Designing a nanobody against elongation factor 1-beta

The site on elongation factor 1-beta from Methanococcus aeolicus poses a problem of mixed chemistry. Its strands and loops set hydrophobic side chains among lysines and glutamates, so a binder has to displace water from the greasy parts without burying a charge that has no partner. The structures and binding effects described here are all computational predictions, with no experimental measurement behind them.

The target sequence is: MGIVMVKLKVMPVSPEVNKDELSAKIKETVESMDIICRNIEVEPLAFGLYAVFPLIEMEEKEGGTEPVEEALANLDDVESVESVEVSLV

The starting nanobody is: DVQLVESGGGLVQPGGSLRLSCAASGFIISKFPSGWFRQAPGKEREFIGAIGPSNGRAYYEVSEKGRFTISRDNSKNTLYLQMNSLRPEDTAVYYCAALNFTGSYLDELYWGQGTLVTVSS

Co-folded model of the target and the binder:
């Protein structure tokens, strides 16, 4: 049973979503699932949008990152979630 | 290859309406944030508004609120800009753009070639 590092890309529903509040909510949600959130990066994109990139550490398990992605996608202020990097530790 | 082609520009009288189209090929436009910009003669390119990928929620630059509507027809892979109550100051080349993901968290912005809208009596 290995440990994986996963970088996610979280897009807000609009530029008006406060990036600090969204980042805090992401961290809270990830940690409530017993997943370590190593850091969170916020990067500006086009159209005034930004993306949030939490780096999480979790046990390699069946279902992979789908449960955490679904939990984040269910947040009111989140438009989309995807995995952009996965690596073994 | 990724391509965006705008159409529907032309000459229109003040107070008139016009709908611009942006046909996408080489990618599925509904999977990416996409939107409209314009550039009037002698001015910088100006953001109008954009539409998000999942629920299709549109958002607009404050100064254009209420006159312009962005929509998307997924079956035609096409983005639209409906412009109402046009004024001479809306005269510009209108560009569509998409933020296309290539599997990384740093994305590129793709542009169409533009369509000219002239609002004049």
């Amino acid at each position: 049973m290995g440990i994986v590092m996963v970088k996610l890309k979280v897009m807000p529903v609009s530029p008006e979503v406060n990036k600090d509040e969204l980042s805090a909510k992401i961290k809270e949600t990830v940690e409530s699932m017993d997943i370590i959130c190593r850091n969170i990066e916020v990067e500006p994109l086009a159209f005034g949008l930004y993306a949030v990139f939490p780096l999480i550490e979790m046990e390699e398990k069946e279902g992979g990152t789908e449960p955490v992605e679904e939990a984040l996608a269910n947040l009111d202020d989140v438009e989309s979630v995807e995995s952009v990097e996965v690596s073994l530790v | 290859d990724v391509q965006l082609v705008e159409s529907g520009g032309g000459l229109v009288q003040p107070g008139g309406s016009l709908r611009l189209s942006c046909a996408a090929s080489g990618f599925i436009i509904s999977k990416f944030p996409s939107g409209w910009f314009r550039q009037a003669p002698g001015k910088e390119r100006e953001f109008i508004g954009a539409i998000g990928p999942s629920n299709g929620r549109a958002y607009y630059e404050v100064s254009e609120k209420g006159r312009f509507t962005i929509s998307r027809d997924n079956s035609k892979n096409t983005l639209y800009l409906q412009m109402n109550s046009l004024r001479p100051e809306d005269t510009a080349v209108y560009y569509c753009a998409a933020l296309n993901f290539t599997g990384s968290y740093l994305d590129e912005l793709y542009w169409g070639q533009g369509t000219l809208v002239t609002v004049s009596s």

Residues are numbered sequentially along each chain, not by an antibody scheme. Every mutation is in the binder, and each step applies a set chosen by a script to the working design, meaning the best one so far. At the outset, the model cannot place the nanobody on the target with confidence.

Carrying P33Y, P53H, S104W and Y105E, the complex is predicted to be about as stable as with the starting design. This step replaces prolines in CDR1 and CDR2 with aromatic residues and adds bulk and a negative charge to CDR3. No reliable binding mode emerges, so there are no contacts to interpret, and the mutations are dropped.

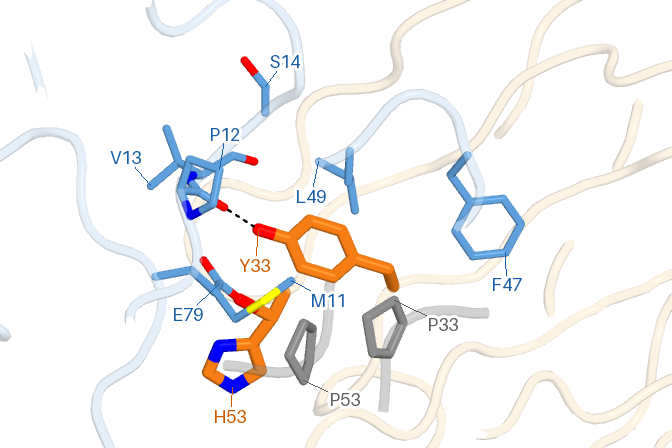
P33Y and P53H are shown with target residues including V13, F47, L49 and E79, with old side chains gray, new ones orange and the target's residues blue. In every panel, a dashed line is a polar contact in that particular model; the discussion ignores those that don't recur across predictions.

Given L99V and F101I, the model expects essentially unaltered binding. Both mutations put smaller, beta-branched side chains into CDR3 while keeping it hydrophobic. The nanobody's placement remains uncertain, and the starting sequence stays as the working design.

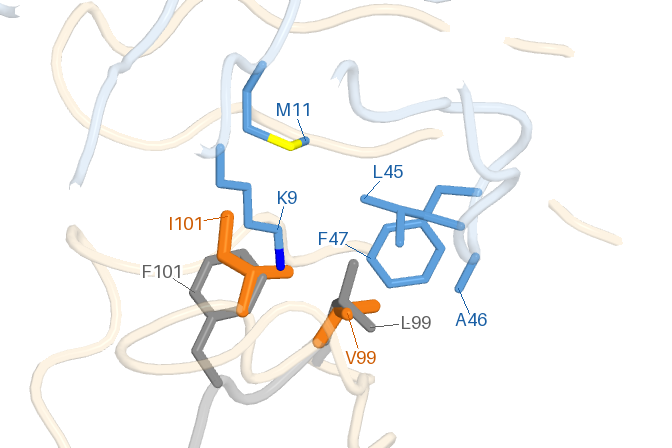
F101I and L99V are shown with target K9, M11, L45, A46 and F47.

With Y59L and Y105W, predicted affinity decreases. CDR2 loses an aromatic ring and its hydroxyl, while CDR3 trades a phenol for a larger indole. Without a trustworthy complex, neither can be singled out as the cause, and both are discarded.

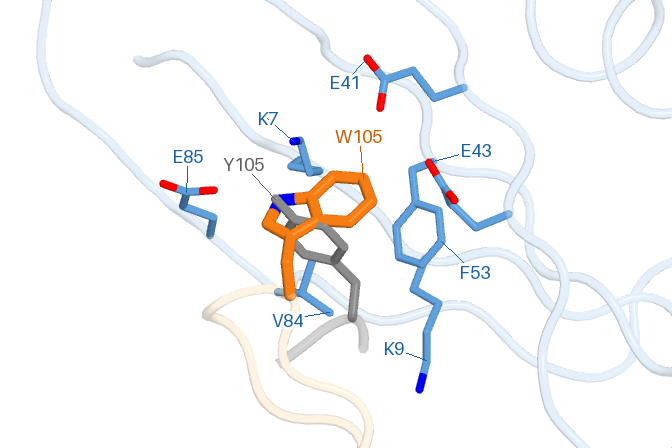
Y105W is shown with target residues including K7, K9, F53 and V84.

Incorporating A50I, P53K, S54H and Y59L is expected to reduce affinity. This remodels much of CDR2, adding bulk and a positive charge, but the docking is still too uncertain to explain the loss. The working design is unchanged.

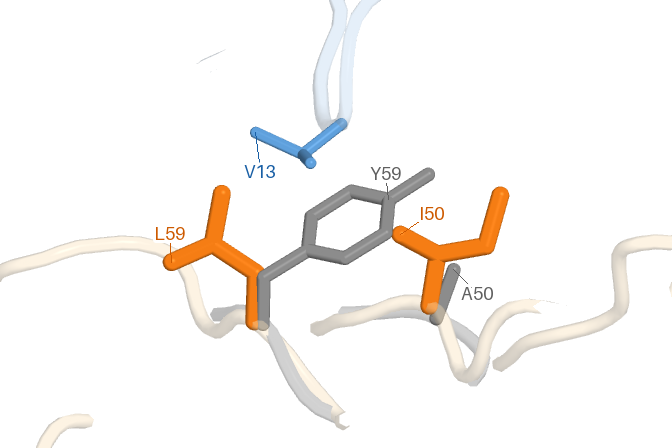
Y59L and A50I are shown with target V13, with the old binder laid onto the new pose.

When G52R, A97V and Y105E are modeled, the stability of the complex is about the same. A positive charge in CDR2, with a valine and a negative charge in CDR3, does not settle the nanobody into a definite orientation. None is kept.

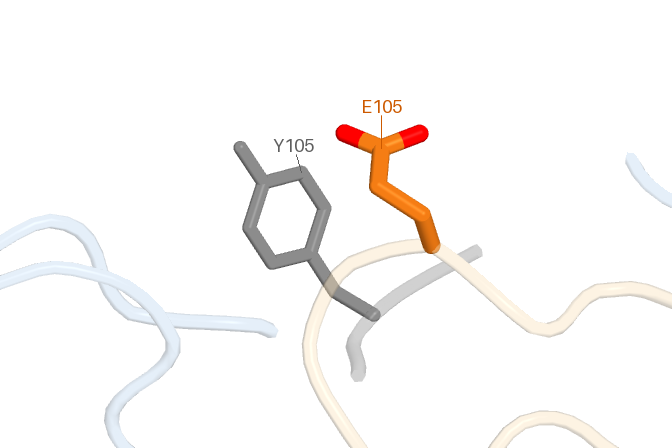
Y105E is shown with the old binder laid onto the new pose and no target residue near enough to draw.

The combination of G35Y, Y59I and Y105V is a predicted setback and is set aside. Again there is no dependable interface to inspect. Every losing step so far has removed binder Y59, which suggests that this tyrosine is useful, although it has never been changed alone.

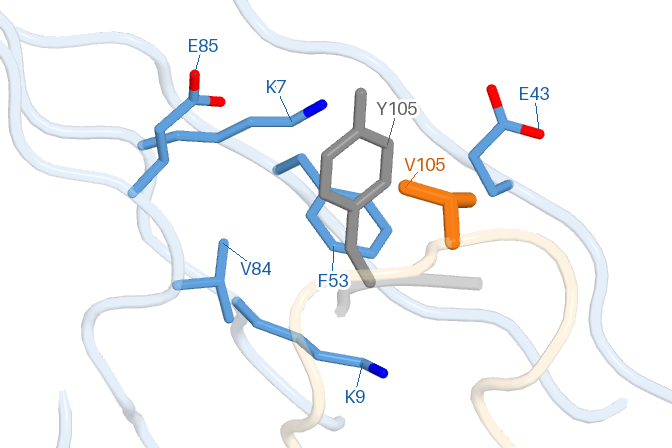
Y105V is shown with target K7, K9, E43, F53, V84 and E85.

Carrying L99A and S104L, the modeled complex appears as stable as that of the working design. Moving hydrophobic bulk from one part of CDR3 to another leaves the binding mode unresolved, and the starting sequence stands.

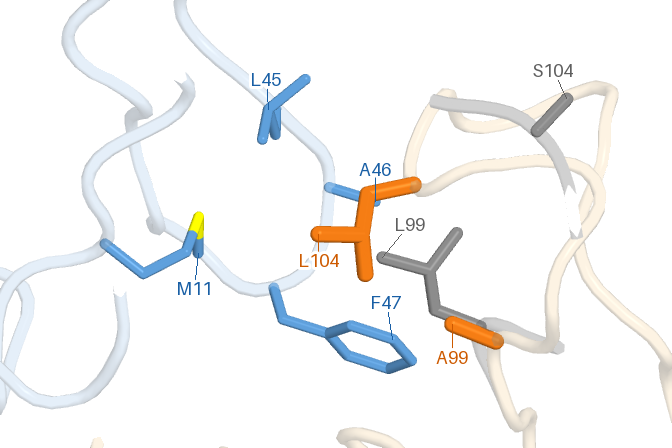
S104L and L99A are shown with target M11, L45, A46 and F47, with the old binder laid onto the new pose.

Given P33L, G52F and L99V, the model expects greatly improved binding, and a well-defined complex appears. In CDR1, L33 lies against target F47 and L49. In CDR2, F52 supplies a ring where there was no side chain and covers target V13, L49 and E79. In CDR3, V99 also meets target F47.

The likely explanation is that the loops now fit around a hydrophobic patch closely enough to fix an orientation. L99V made no evident difference alongside F101I, which points toward the other mutations without separating their contributions. All three enter the working design.

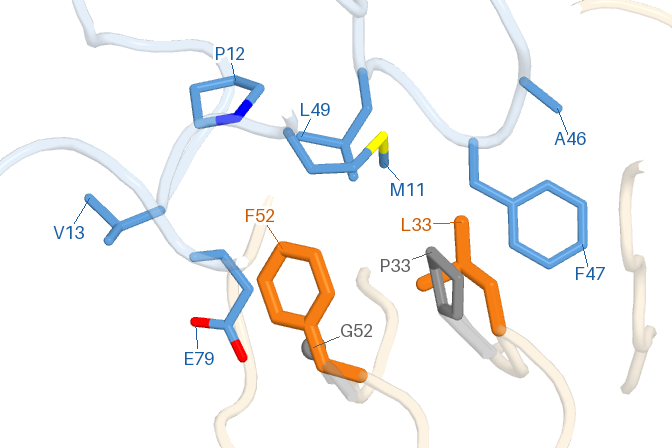
P33L and G52F are shown with target residues including V13, F47, L49 and E79.

With T102S, S104E and L106A, predicted affinity stays about where it is. Binder S104 rests on target F53, and the glutamate keeps that contact while adding a salt bridge to target K7. Binder positions 102 and 106 make no persistent contact either way. Meanwhile, binder L33 loses target L49 and binder F101 loses target A46, which may offset the new charge pair. The mutations are not retained.

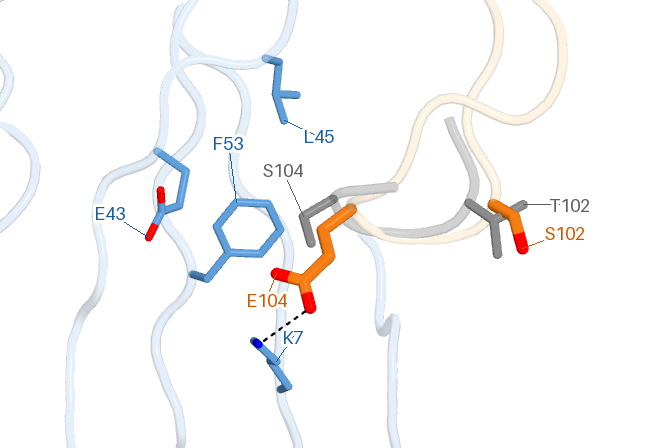
S104E and T102S are shown with target K7, E43, L45 and F53.

Incorporating A50F and S104M is predicted to weaken binding. Binder A50 touches only target F47, whereas the phenylalanine also reaches target P15 and L49, and the methionine extends beyond target F53 to K7 and V84. Their neighbors rearrange, however. Binder Y59 gives up its hydrogen bond to the target F47 backbone and its packing on target L49, engaging target E16 instead, and binder V99 loses target F47. Binder R57 gains a hydrogen bond to the target V13 backbone, but the added bulk seems to disturb more than it contributes. Both mutations are rejected.

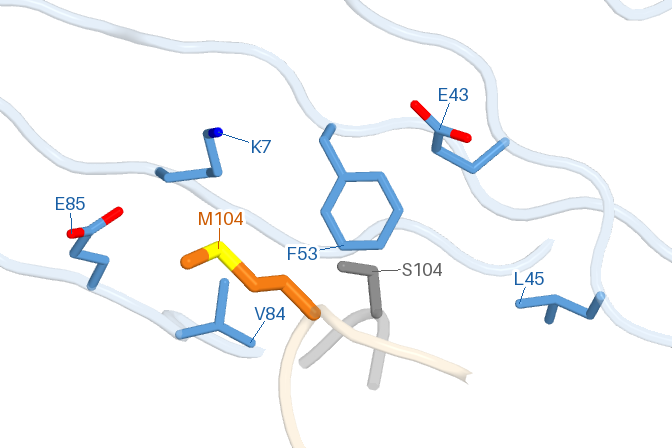
S104M is shown with target residues including K7, F53 and V84.

When L33W and S104M are modeled, the complex is severely destabilized. Binder L33 sat against target F47 and L49, and binder S104 against target F53, but now the nanobody cannot be placed reliably at all. An indole may be too large for the space that leucine fills. S104M is common to this loss and the previous one, though, so it may share the blame. Neither is kept.

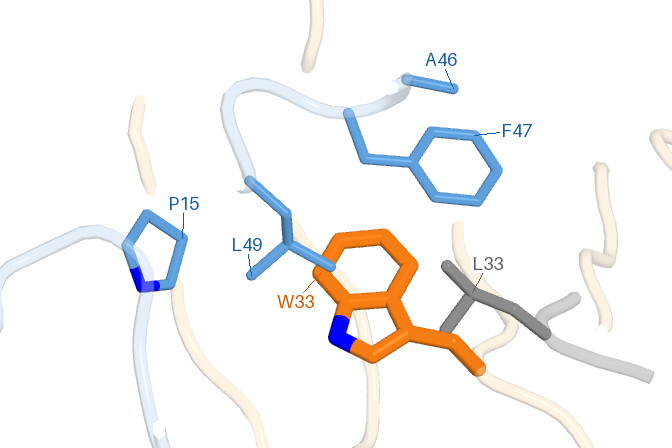
L33W is shown with target P15, A46, F47 and L49.

The set S34A, N55S and V99A is predicted to be a wash. Binder residue 34 only grazes target F47 in either form, serine preserves the asparagine's hydrogen bond to target E79, and A99 still reaches target F47. Elsewhere contacts are traded: binder F101, for example, gains a backbone hydrogen bond to target K9 but leaves target L45. Smaller side chains seem tolerated here, and the working design stays as it is.

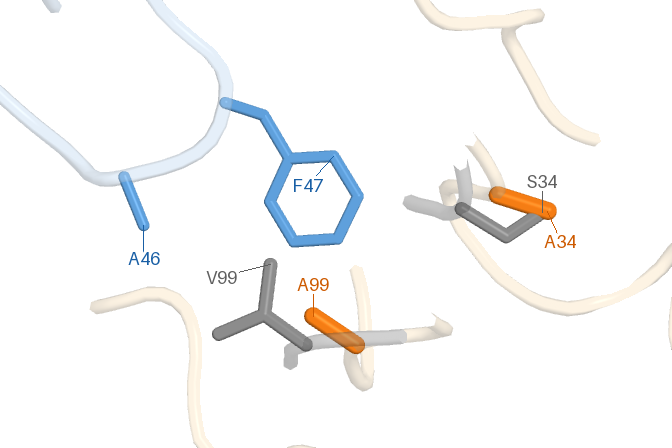
V99A and S34A are shown with target A46 and F47.

Carrying N55S, A58T, F101I and S104E, the complex is predicted to be far more stable than that of the working design. S55 keeps the hydrogen bond to target E79, and T58 has no lasting contact. Where F101 lay on target L45 and A46, I101 retains L45 and hydrogen bonds through its backbone to target K9. E104 exchanges the serine's contact with target F53 for packing on target K7 and V84 and a salt bridge to K7, though it sits near the like charge of target E85.

Other binder residues join in: the G103 backbone bonds to target E82, L106 meets target L45 and R57 meets target V13, although L33 loses target L49. CDR3 appears to seat better against the strands. N55S, F101I and S104E have each appeared in neutral steps and A58T is untested alone, so the credit belongs to the combination, which is carried forward.

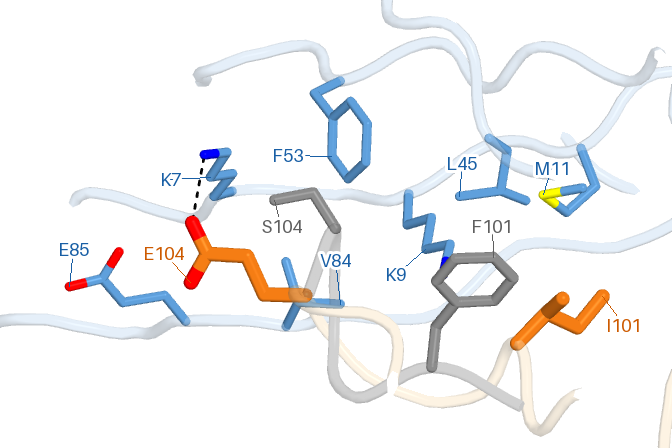
S104E and F101I are shown with target residues including K7, K9, L45, V84 and E85.

Given F32Y, N100D, T102S and L109T, the model expects much the same binding. Binder positions 32 and 100 have no regular partner, 102 only brushes target K9 and E82, and threonine at 109 contacts target F47 as leucine did. Binder L33 picks up target A46 and L49, while a salt bridge from binder K65 to target E16 disappears. These shifts may cancel, and the set is not adopted.

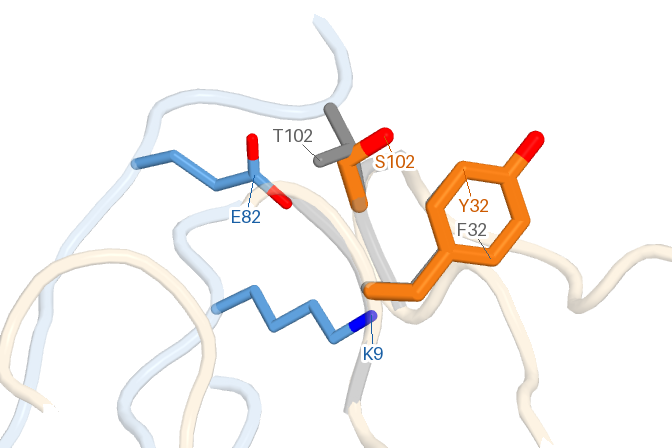
T102S and F32Y are shown with target K9 and E82.

With S34A, T102S, E104V and E108P, affinity is expected to hold steady. V104 keeps the packing on target V84, losing both the attraction to target K7 and the repulsion from target E85, plausibly an even trade. Binder residues 34 and 102 remain marginal, and 108 makes no consistent contact. Target E16 loses its bridge to binder K65 but gains packing from binder V62. The working design is retained.

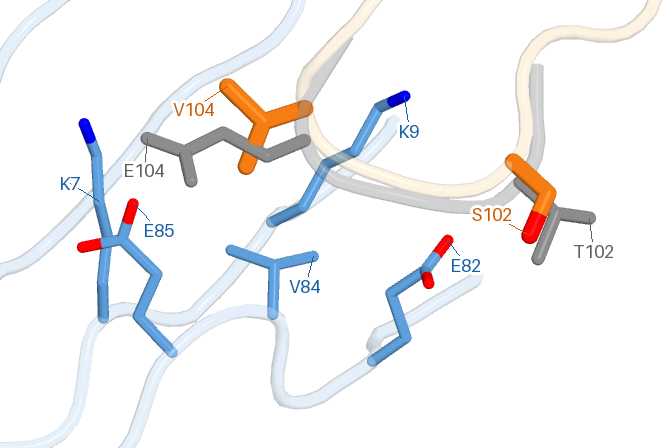
E104V and T102S are shown with target K7, K9, E82, V84 and E85.

Incorporating S34A, T102S, E104K and L106A is not predicted to alter affinity appreciably. Reversing the charge swaps partners: K104 pairs with target E85 and lies unfavorably near target K7, while still resting on target V84. Between opposite charges, either sign apparently brings both a benefit and a cost. A106 keeps the contact with target L45, while binder A50 loses target F47 and binder K65 loses target E16. Nothing is carried forward.

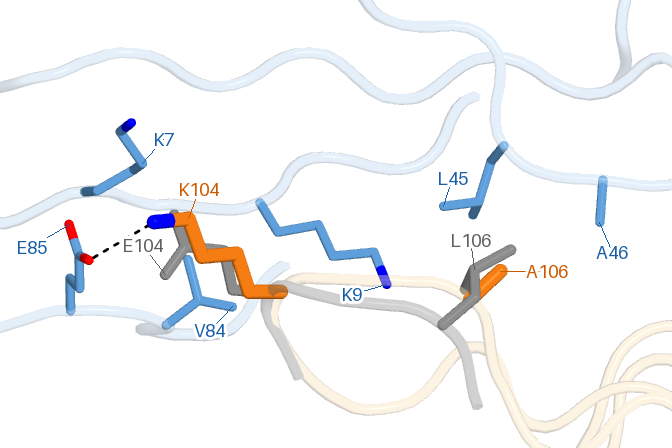
E104K and L106A are shown with target residues including K7, L45, V84 and E85.

When T102S and L106A are modeled on their own, the complex is slightly stabilized. Their contacts hardly change, with S102 skimming target K9 and E82 and A106 still against target L45. The gains lie elsewhere, as binder L33 reaches target A46 and L49 and binder E104 reaches target F53. Trimming CDR3 may let the surfaces settle closer, although the same pair gave no net gain in earlier combinations. Both join the working design.

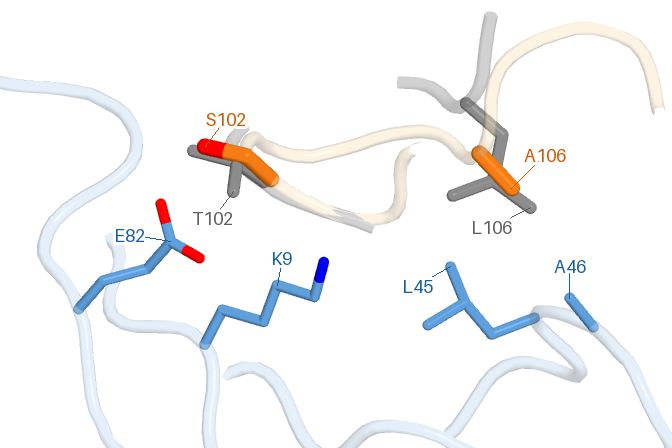
L106A and T102S are shown with target K9, L45, A46 and E82.

Together, K31E, E108P and L109T are a slight predicted improvement and are kept. T109 preserves the leucine's contact with target F47, and binder positions 31 and 108 have no stable contact before or after. The contacts do not explain the gain; stiffening of CDR3 by proline is only a possibility.

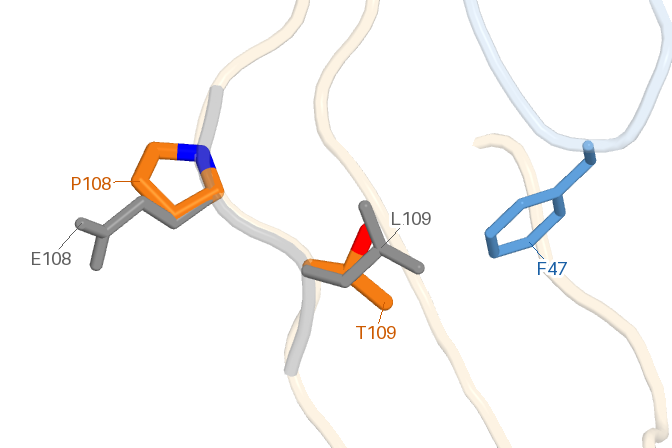
L109T and E108P are shown with target F47.

This gives the best design overall, predicted to bind far better than the start: DVQLVESGGGLVQPGGSLRLSCAASGFIISEFLSGWFRQAPGKEREFIGAIFPSSGRTYYEVSEKGRFTISRDNSKNTLYLQMNSLRPEDTAVYYCAAVNISGEYADPTYWGQGTLVTVSS

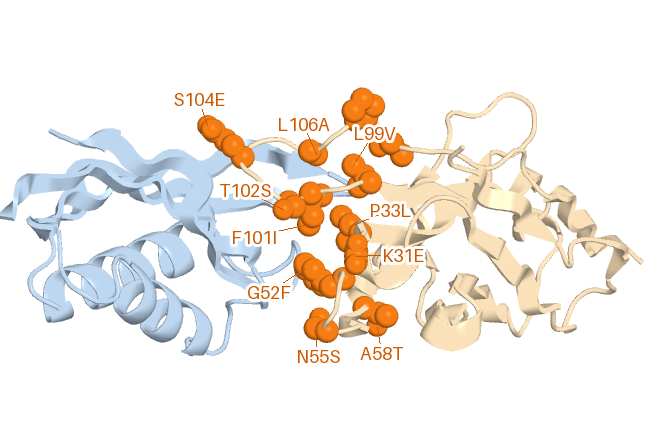
The whole final complex is shown with the target pale blue, the binder pale orange and the side chains that differ from the start as orange spheres.

The predictions favor a binder that surrounds target F47 and covers the neighboring L49. Binder L33, A97, V99 and T109 gather around that ring, together with the nanobody's own framework residues F37 and F47. A medium-sized aliphatic side chain suits position 33, while 99 and 109 tolerate fairly small ones. In CDR2, the favored arrangement has an aromatic residue at 52 over target V13 and L49, a small hydrogen-bonding residue at 55 and an arginine at 57 to engage target E79, and a tyrosine at 59 that packs against target P15 and L49 and bonds to the target F47 backbone.

Along the strands, the predictions favor a CDR3 whose backbone at 101 and 103 reaches target K9 and E82, with I101 and A106 against target L45. The best design has glutamate at 104, but valine and lysine also reach target V84, and charge there seems negotiable. What the predictions disfavor, always on the evidence of combined mutations, is replacing binder Y59 or putting large aromatics at 33 or 50 alongside methionine at 104. On this surface, extra bulk seems worthwhile only where it leaves the packing around target F47 intact.